A protein surface crowded with arginines poses an awkward chemical problem, because each arginine offers a positive tip on a long, partly nonpolar stem, and a partner has to accommodate both. The site on this DUF4129 domain-containing protein from Deinococcus is such a surface, bordered by prolines, a leucine and a few polar residues. The partner here is a 66-residue minibinder. All structures and binding outcomes described below come from computation, not from experiment.

Target sequence: RPALAFVRRRALPPDPALLALHDLSTRLRLPRGPGETPTAYAERAAAHSPQQAPLLRDIARRFNALRYGPQASPEELRQLQALVRQVRRTERT

Starting binder sequence: MMSLEELEEVLEDLSDHYSDKILELENAGDESEESKREIEKNEAKHYVAASALRRVRALLAAEAAQ

In silico complex, binder last:
């Protein structure tokens, strides 16, 4: 049971959940603002891309569950990453 | 000499490439160990490209603030 405290003994790579959120912002070409919560960002993104609003809200919900929920697991992270891969890219300008 | 803007574009393309490869492999539905290893390889490559892209964007933002 104490072993859970040592699951993250790896050298300092960037937080994969935050990278997924950054990848989302890249796909939408819509940067997340300093201090903007994932929920607030998802609502702004949903207004920007209304056809994808349910997916974007699901991504934010899952991100928050990983960060604040009782069950942070590799499977939950993979599910978040898979949802982000489903987001339709906004055209480059 | 490659500019930070050019590097950002290259890294974004690379990140997109690995992300698309992962999606392609997942959609194929192949549950073999070979397919799983290939997904893991592309996940690692995507992680590196995405991390580098985030850092290049931070450098570009710092440059613009001057």
């Amino acid at each position: 049971r104490p072993a859970l405290a040592f699951v993250r003994r790896r050298a300092l790579p960037p937080d994969p959940a935050l990278l997924a959120l950054h990848d989302l912002s890249t796909r939408l070409r819509l940067p997340r603002g300093p201090g903007e919560t994932p929920t607030a960002y998802a609502e702004r993104a949903a207004a920007h891309s209304p056809q994808q609003a349910p997916l974007l809200r699901d991504i934010a919900r899952r991100f928050n569950a990983l960060r604040y929920g009782p069950q942070a697991s590799p499977e939950e992270l993979r599910q978040l990453q898979a949802l982000v891969r489903q987001v339709r890219r906004t055209e480059r300008t | 000499m490659m500019s930070l803007e050019e590097l950002e574009e290259v890294l974004e393309d690379l990140s997109d490439h690995y992300s698309d490869k992962i999606l392609e492999l997942e959609n194929a539905g192949d549950e073999s160990e070979e397919s799983k290893r290939e997904i893991e390889k592309n996940e690692a490559k995507h992680y590196v490209a995405a991390s580098a892209l985030r850092r290049v964007r931070a450098l570009l933002a710092a440059e613009a603030a001057q």

In the starting model, the binder's first helix presents acidic side chains to target R85, on a helix, and to target R29, R89 and R92, in loops. Its second helix lies against target L19, H22 and T26, on a helix, and the loop prolines P13 and P14. Edits always refer to the binder, and each trial is made on, and compared with, the best design so far.

Trial 1 combines E12R and R57Y, and ranks far worse. Binder E12, on the first helix, originally rests on target T26 and forms salt bridges with target R29 and R92, while binder R57, on the second, hydrogen-bonds to that threonine. The variant has no reliable pose. Placing a positive charge among arginines is a plausible cause, but the edits cannot be separated.

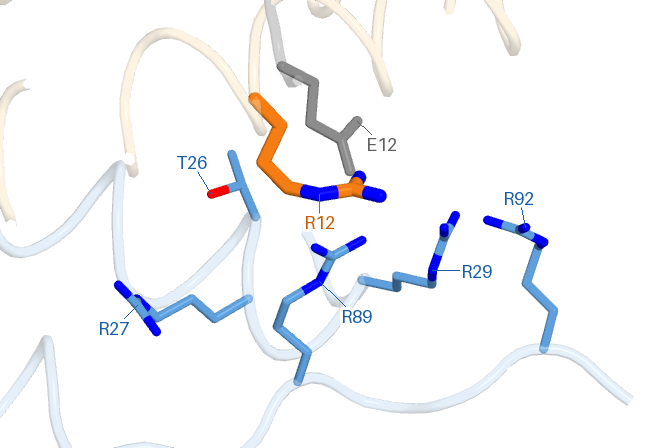
E12R with target T26, R27, R29, R89 and R92; in the close-ups, the old side chain is gray, the new one orange and target residues blue. The close-ups each come from a single predicted structure, whose polar contacts are dashed; a bond that most other predictions lack is treated as absent in the text.

Trial 2, with E12W, E40D and Y47I, comes out far behind in the prediction. Tryptophan cannot replace the salt bridges of binder E12, and isoleucine is shorter than binder Y47, which covers target P13, P14, P16 and L19. Binder E40 has no stable contact to lose. The complex is too uncertain to show which change matters.

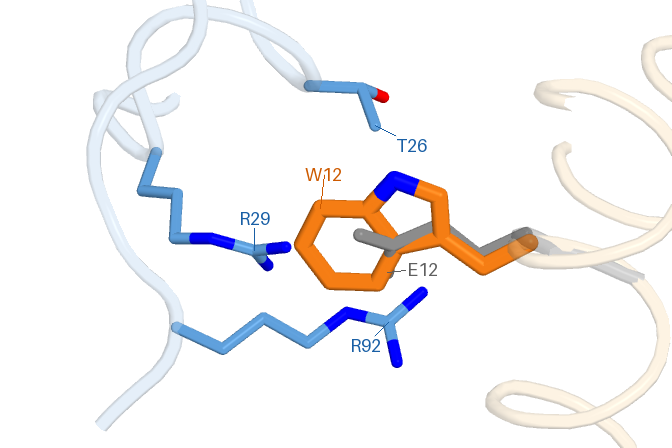
E12W, overlaid on the earlier pose, with target T26, R29 and R92.

In trial 3, E9S, D13A and I22E are strongly disfavored by the calculation. On the binder's first helix, E9 only grazes target R92, D13 pairs with its charge, and I22 lies against target R85. No dependable pose emerges, so the new glutamate evidently does not make up for the combined removal of acids and nonpolar surface.

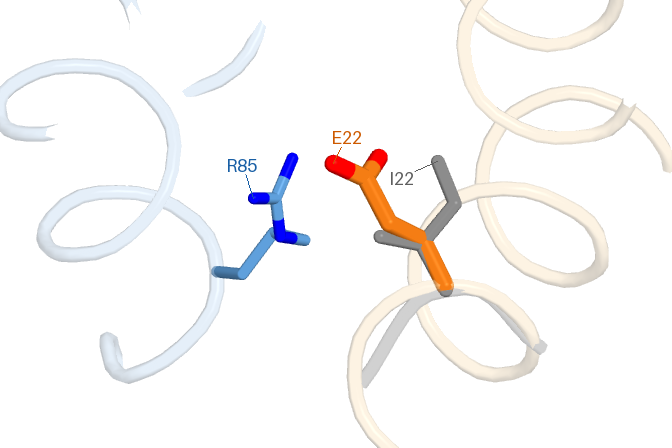
I22E, overlaid on the earlier pose, with target R85.

Trial 4 introduces E9P, L53F and R57Y and ranks much worse. Proline tends to disrupt a helix, phenylalanine adds bulk where binder L53 meets target H22, and tyrosine replaces the arginine bonded to target T26. Any of these could explain why the binder is no longer placed convincingly.

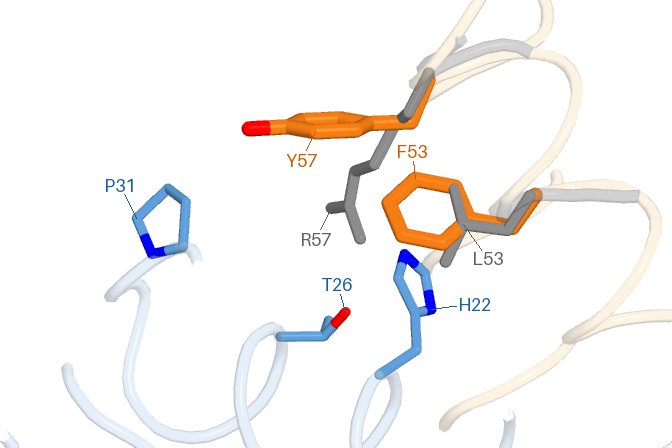
R57Y and L53F, overlaid on the earlier pose, with target H22, T26 and P31.

Trial 5 brings together E12Y, Y47V and R57A, which the calculation heavily disfavors. The binder gives up the charge facing target R29 and R92, the ring covering the target's prolines, and the hydrogen-bond donor facing target T26. With both helices altered and no trustworthy pose, the cost cannot be apportioned.

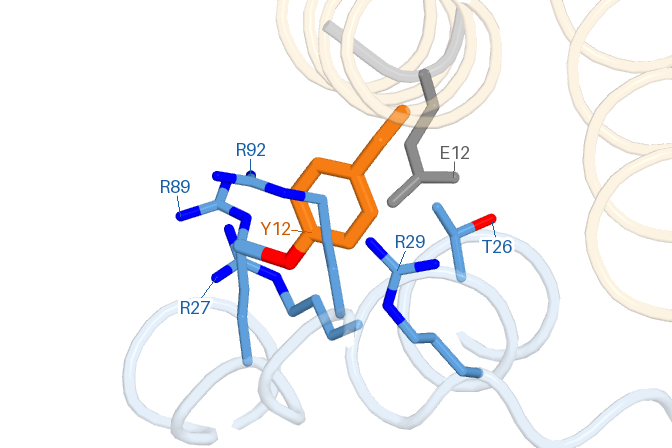
E12Y with target T26, R27, R29, R89 and R92.

Trial 6 pairs S15H with R57N and falls far behind in the prediction. Binder S15, on the first helix, makes only glancing contact with target D23, and histidine needs more room. Asparagine may be too short to reach target T26 as binder R57 does. Both explanations are tentative, since the pose is unresolved.

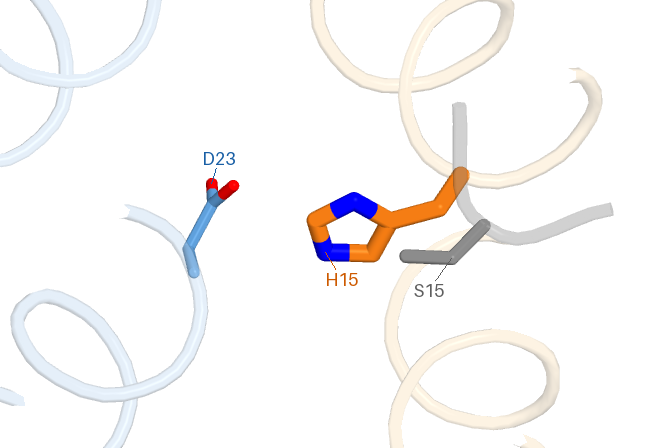
S15H with target D23.

For trial 7, the edits are D20E, E26Q and R54A, and the design ranks far worse. They lengthen the acid paired with target R89, neutralize the one paired with target R85, and remove a side chain lying on target H22. No credible complex results, and the lost charge is only one possible reason.

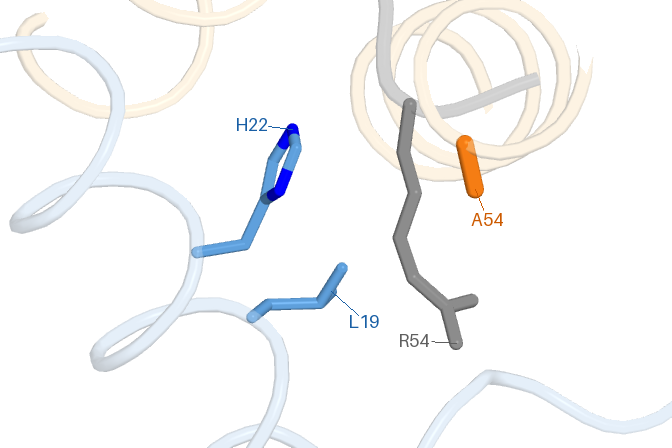
R54A with target L19 and H22.

Trial 8, D13N with S15N, is strongly disfavored by the calculation. Asparagine keeps the approximate shape of binder D13 but lacks the charge for its salt bridge to target R92. The uncertain pose may reflect that loss, or the replacement of the small serine near target D23.

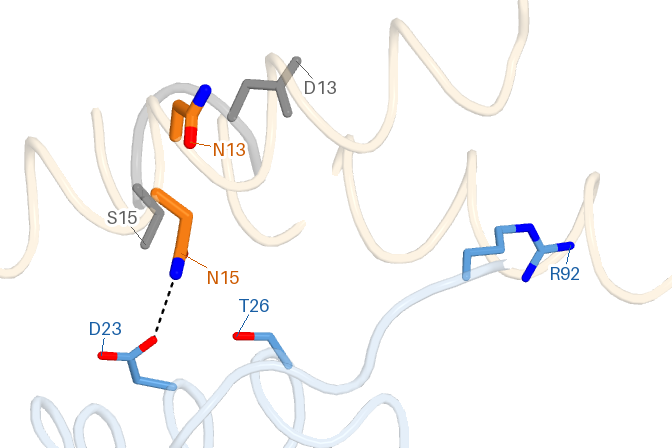
S15N and D13N with target D23, T26 and R92.

Trial 9 makes E12Q and S51L, leaving the design far behind in the prediction and without a reliable pose. Glutamine preserves the length of binder E12 but not its charge, which suggests that target R29 and R92 need an acid. However, leucine also adds bulk on the second helix, where binder S51 just brushes target L19.

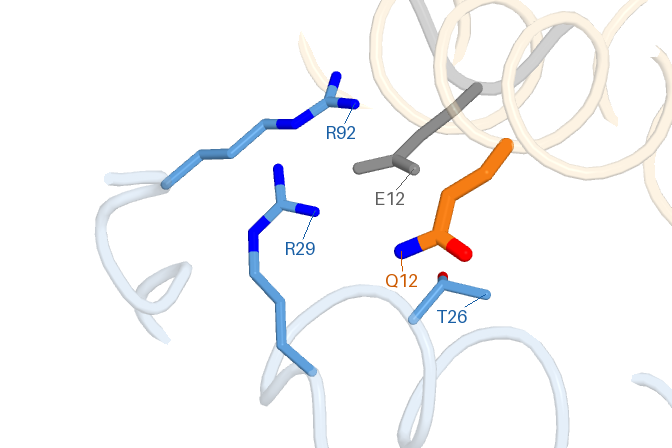
E12Q with target T26, R29 and R92.

Trial 10 combines H46W and R54M, and ranks better. On the second helix, binder H46 scarcely reaches target D23, whereas tryptophan lies against both that residue and target L19. Methionine keeps the arginine's contact with target H22 and extends to target P14 and L19, and binder S51 also settles against the proline. Fuller nonpolar coverage probably helps, though neither edit can take the credit alone. Both are carried forward.

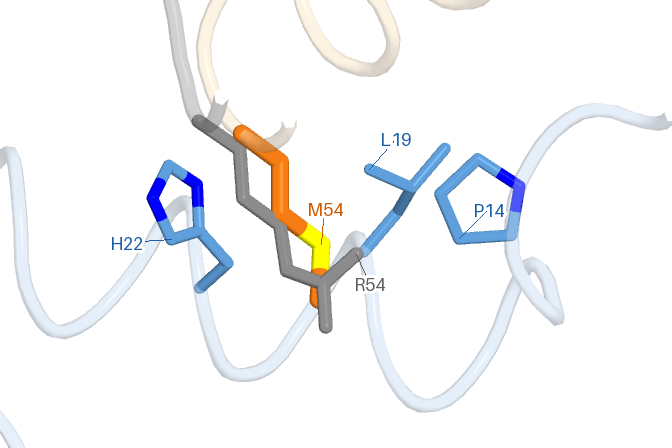
R54M with target P14, L19 and H22.

Trial 11 is the single edit D16L, which comes out ahead in the prediction. In the best design so far, this first-helix aspartate forms salt bridges with target R89 and R92. Leucine gives them up and nestles against target T26, R27 and R89. Binder D20 gains a salt bridge to target R27, and binder E9 and S19 gain contact with target R92 and R85, respectively. Binder Y47 leaves target P16, and binder R57 is no longer close to the like charge of target R29. The likely lesson is that arginine stems can be covered by a nonpolar group while neighboring acids satisfy their tips. The leucine is kept.

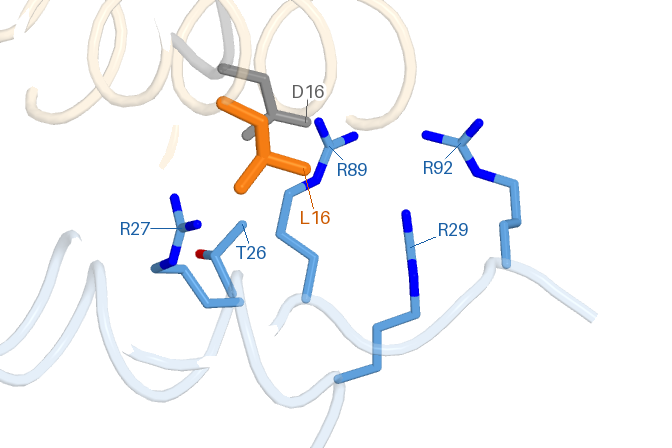
D16L with target T26, R27, R29, R89 and R92.

With L16Y and E26D, trial 12 ranks far worse. Tyrosine is bulkier than the leucine lodged among target T26, R27 and R89, and aspartate shortens the acid reaching target R85. Crowding or insufficient reach could be responsible, but the model gives no firm pose to distinguish them.

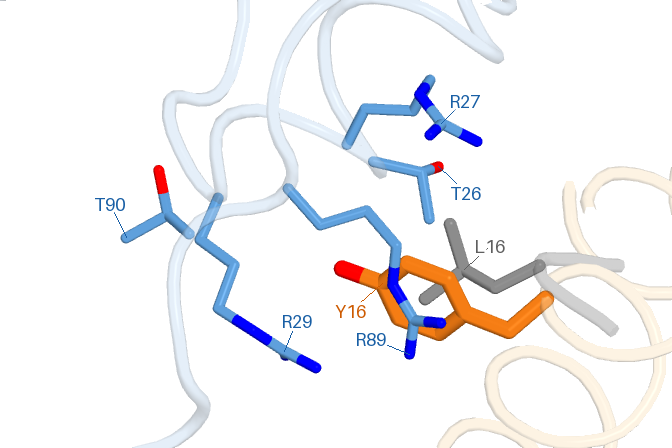
L16Y, overlaid on the earlier pose, with target T26, R27, R29, R89 and T90.

Trial 13 introduces E12M, L16F and L23F and is heavily disfavored by the calculation. Binder F16 touches the same residues as the leucine, and binder F23 rests on target R85 and Q86, which its predecessor only skims. Methionine retains contact with target T26 but loses the salt bridges to target R29 and R92. The bridges from binder D13 to target R92 and binder D20 to target R27 also disappear, as does the contact of binder M54 with target P14. Added nonpolar bulk seems a poor exchange for so much charge pairing.

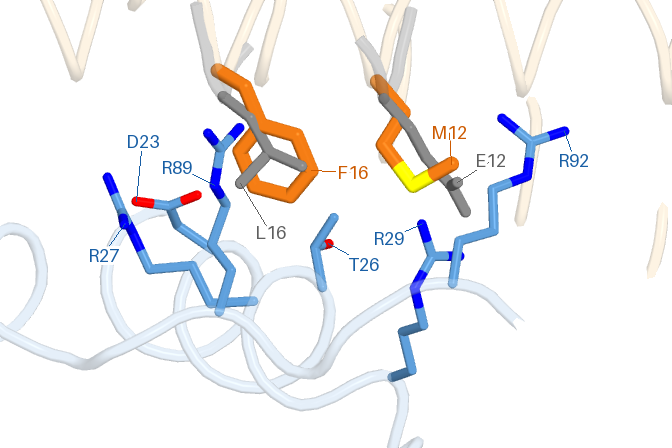
L16F and E12M with target D23, T26, R27, R29, R89 and R92.

In trial 14, L23K, E40A and W46H together are favored by the calculation. Unlike the leucine, binder K23 lies along target R85 and hydrogen-bonds to its backbone, despite coming near the positive charge of target R27. The restored binder H46 trades tryptophan's contacts with target L19 and D23 for a hydrogen bond to the aspartate. Binder position 40 remains without a lasting contact. The new hydrogen bonds may explain the gain, though no edit is isolated, and all three are carried forward.

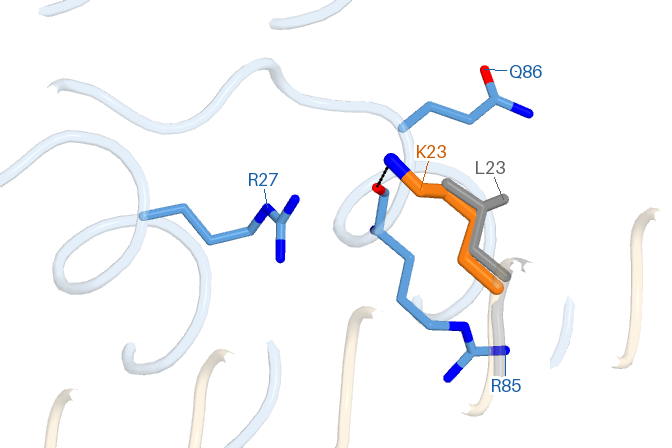
L23K with target R27, R85 and Q86.

Trial 15, A50I alone, ranks much worse. Binder A50 sits against target L19 from the second helix, and isoleucine additionally reaches target H22 and D23. Meanwhile, binder L53 loses target H22, binder M54 loses target P14, and binder K23 loses its backbone hydrogen bond. The larger, branched side chain appears to prop the surfaces apart.

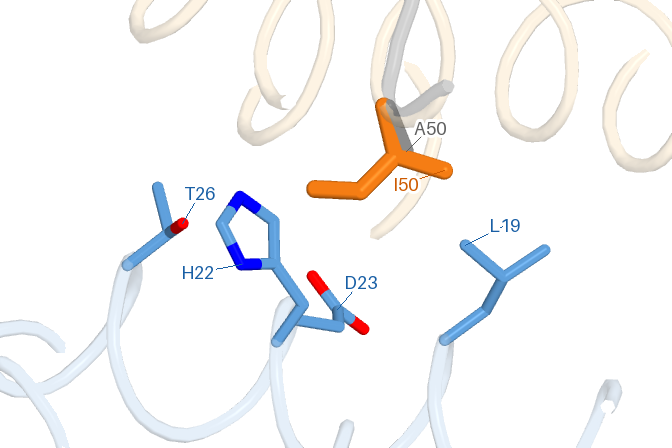
A50I with target L19, H22, D23 and T26.

Trial 16 tests E9R and comes out about level in the prediction, so the edit is not kept. Binder E9 by now forms a salt bridge with target R92. Arginine stays in contact but sets like charges together, and binder K23 again loses its backbone bond. These contacts do not explain the tolerance, although a position near the helix's start may have room to adjust.

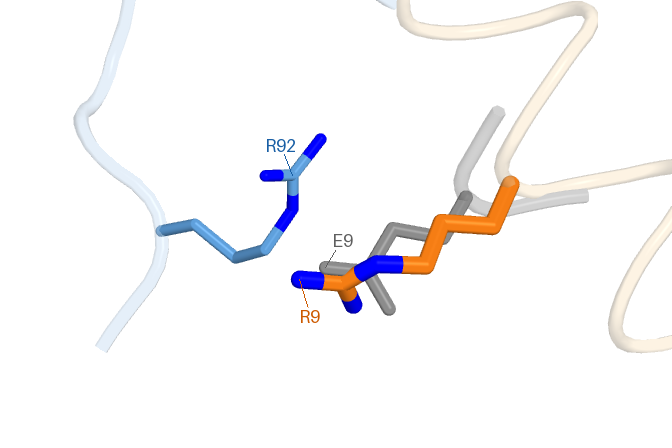
E9R with target R92.

Trial 17 combines I22W, K23Y and A50V, and comes out far behind in the prediction. The pose shifts, with binder position 22 moving from target R85 to L19, and position 50 from target L19 to H22. Binder Y23 hydrogen-bonds to target D23 and touches target Q81 and R85, without the lysine's backbone bond. Binder D13 gains a salt bridge to target R89, but binder D20 loses its own, and binder S19 parts from target R27 and R85. The larger side chains seem to force a less suitable fit.

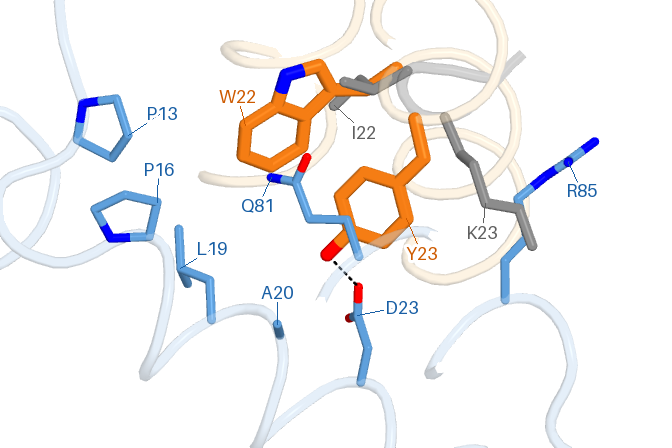
K23Y and I22W, with the old binder overlaid on the new pose, near target P13, P16, L19, A20, D23, Q81 and R85.

Trial 18 makes the single edit E26R, which the calculation strongly disfavors. Binder E26 forms a salt bridge with target R85, and after the charge reversal no reliable pose remains. Attraction presumably becomes repulsion. The glutamine and aspartate variants, though accompanied by other edits, are also consistent with a need for glutamate's charge and reach.

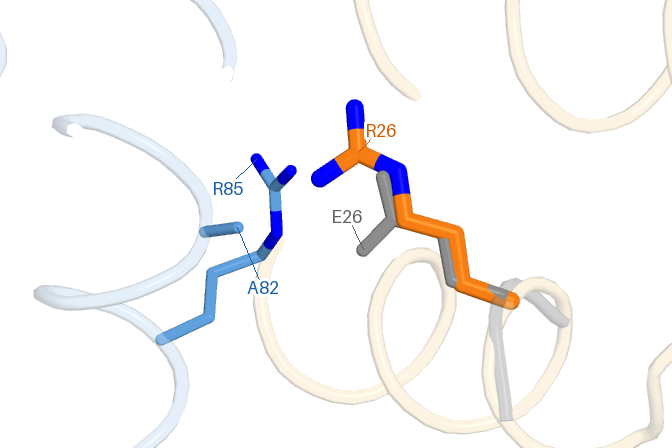
E26R, overlaid on the earlier pose, with target A82 and R85.

The best design overall is that of trial 14, which differs from the start by D16L, L23K, E40A and R54M. It ranks far better than the starting design, and its interface is predicted with confidence.

Final binder sequence: MMSLEELEEVLEDLSLHYSDKIKELENAGDESEESKREIAKNEAKHYVAASALMRVRALLAAEAAQ

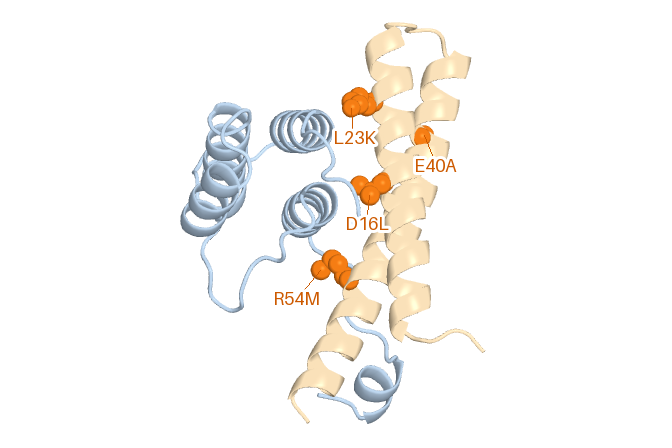
The final complex, with the target pale blue, the binder pale orange and side chains that differ from the start as orange spheres.

For this target, the predictions favor a first helix that surrounds a compact nonpolar residue with acids. Binder L16 covers target T26 and the stems of R27 and R89. Around it, binder E12 pairs with target R29 and R92, binder D13 with target R92, binder D20 with target R27 and R89, and binder E26 with target R85. Binder S19 hydrogen-bonds to target R27, while binder I22 and K23 lie along target R85, the lysine also bonding to its backbone. The charge at binder position 9 appears to matter little.

On the second helix, the predictions favor close nonpolar coverage of target P13, P14, L19 and H22, supplied by binder Y47, L53, a flexible M54 and a small A50. Binder H46 adds a hydrogen bond to target D23, and binder R57 bonds to target H22 and T26. The clearest things to avoid, each tested alone, are a positive charge at binder position 26 and branched bulk at position 50. Evidence from combined edits also argues, less directly, against removing the acids at binder positions 12 and 13, placing aromatic rings at 16, 22 or 23, or replacing Y47 or R57.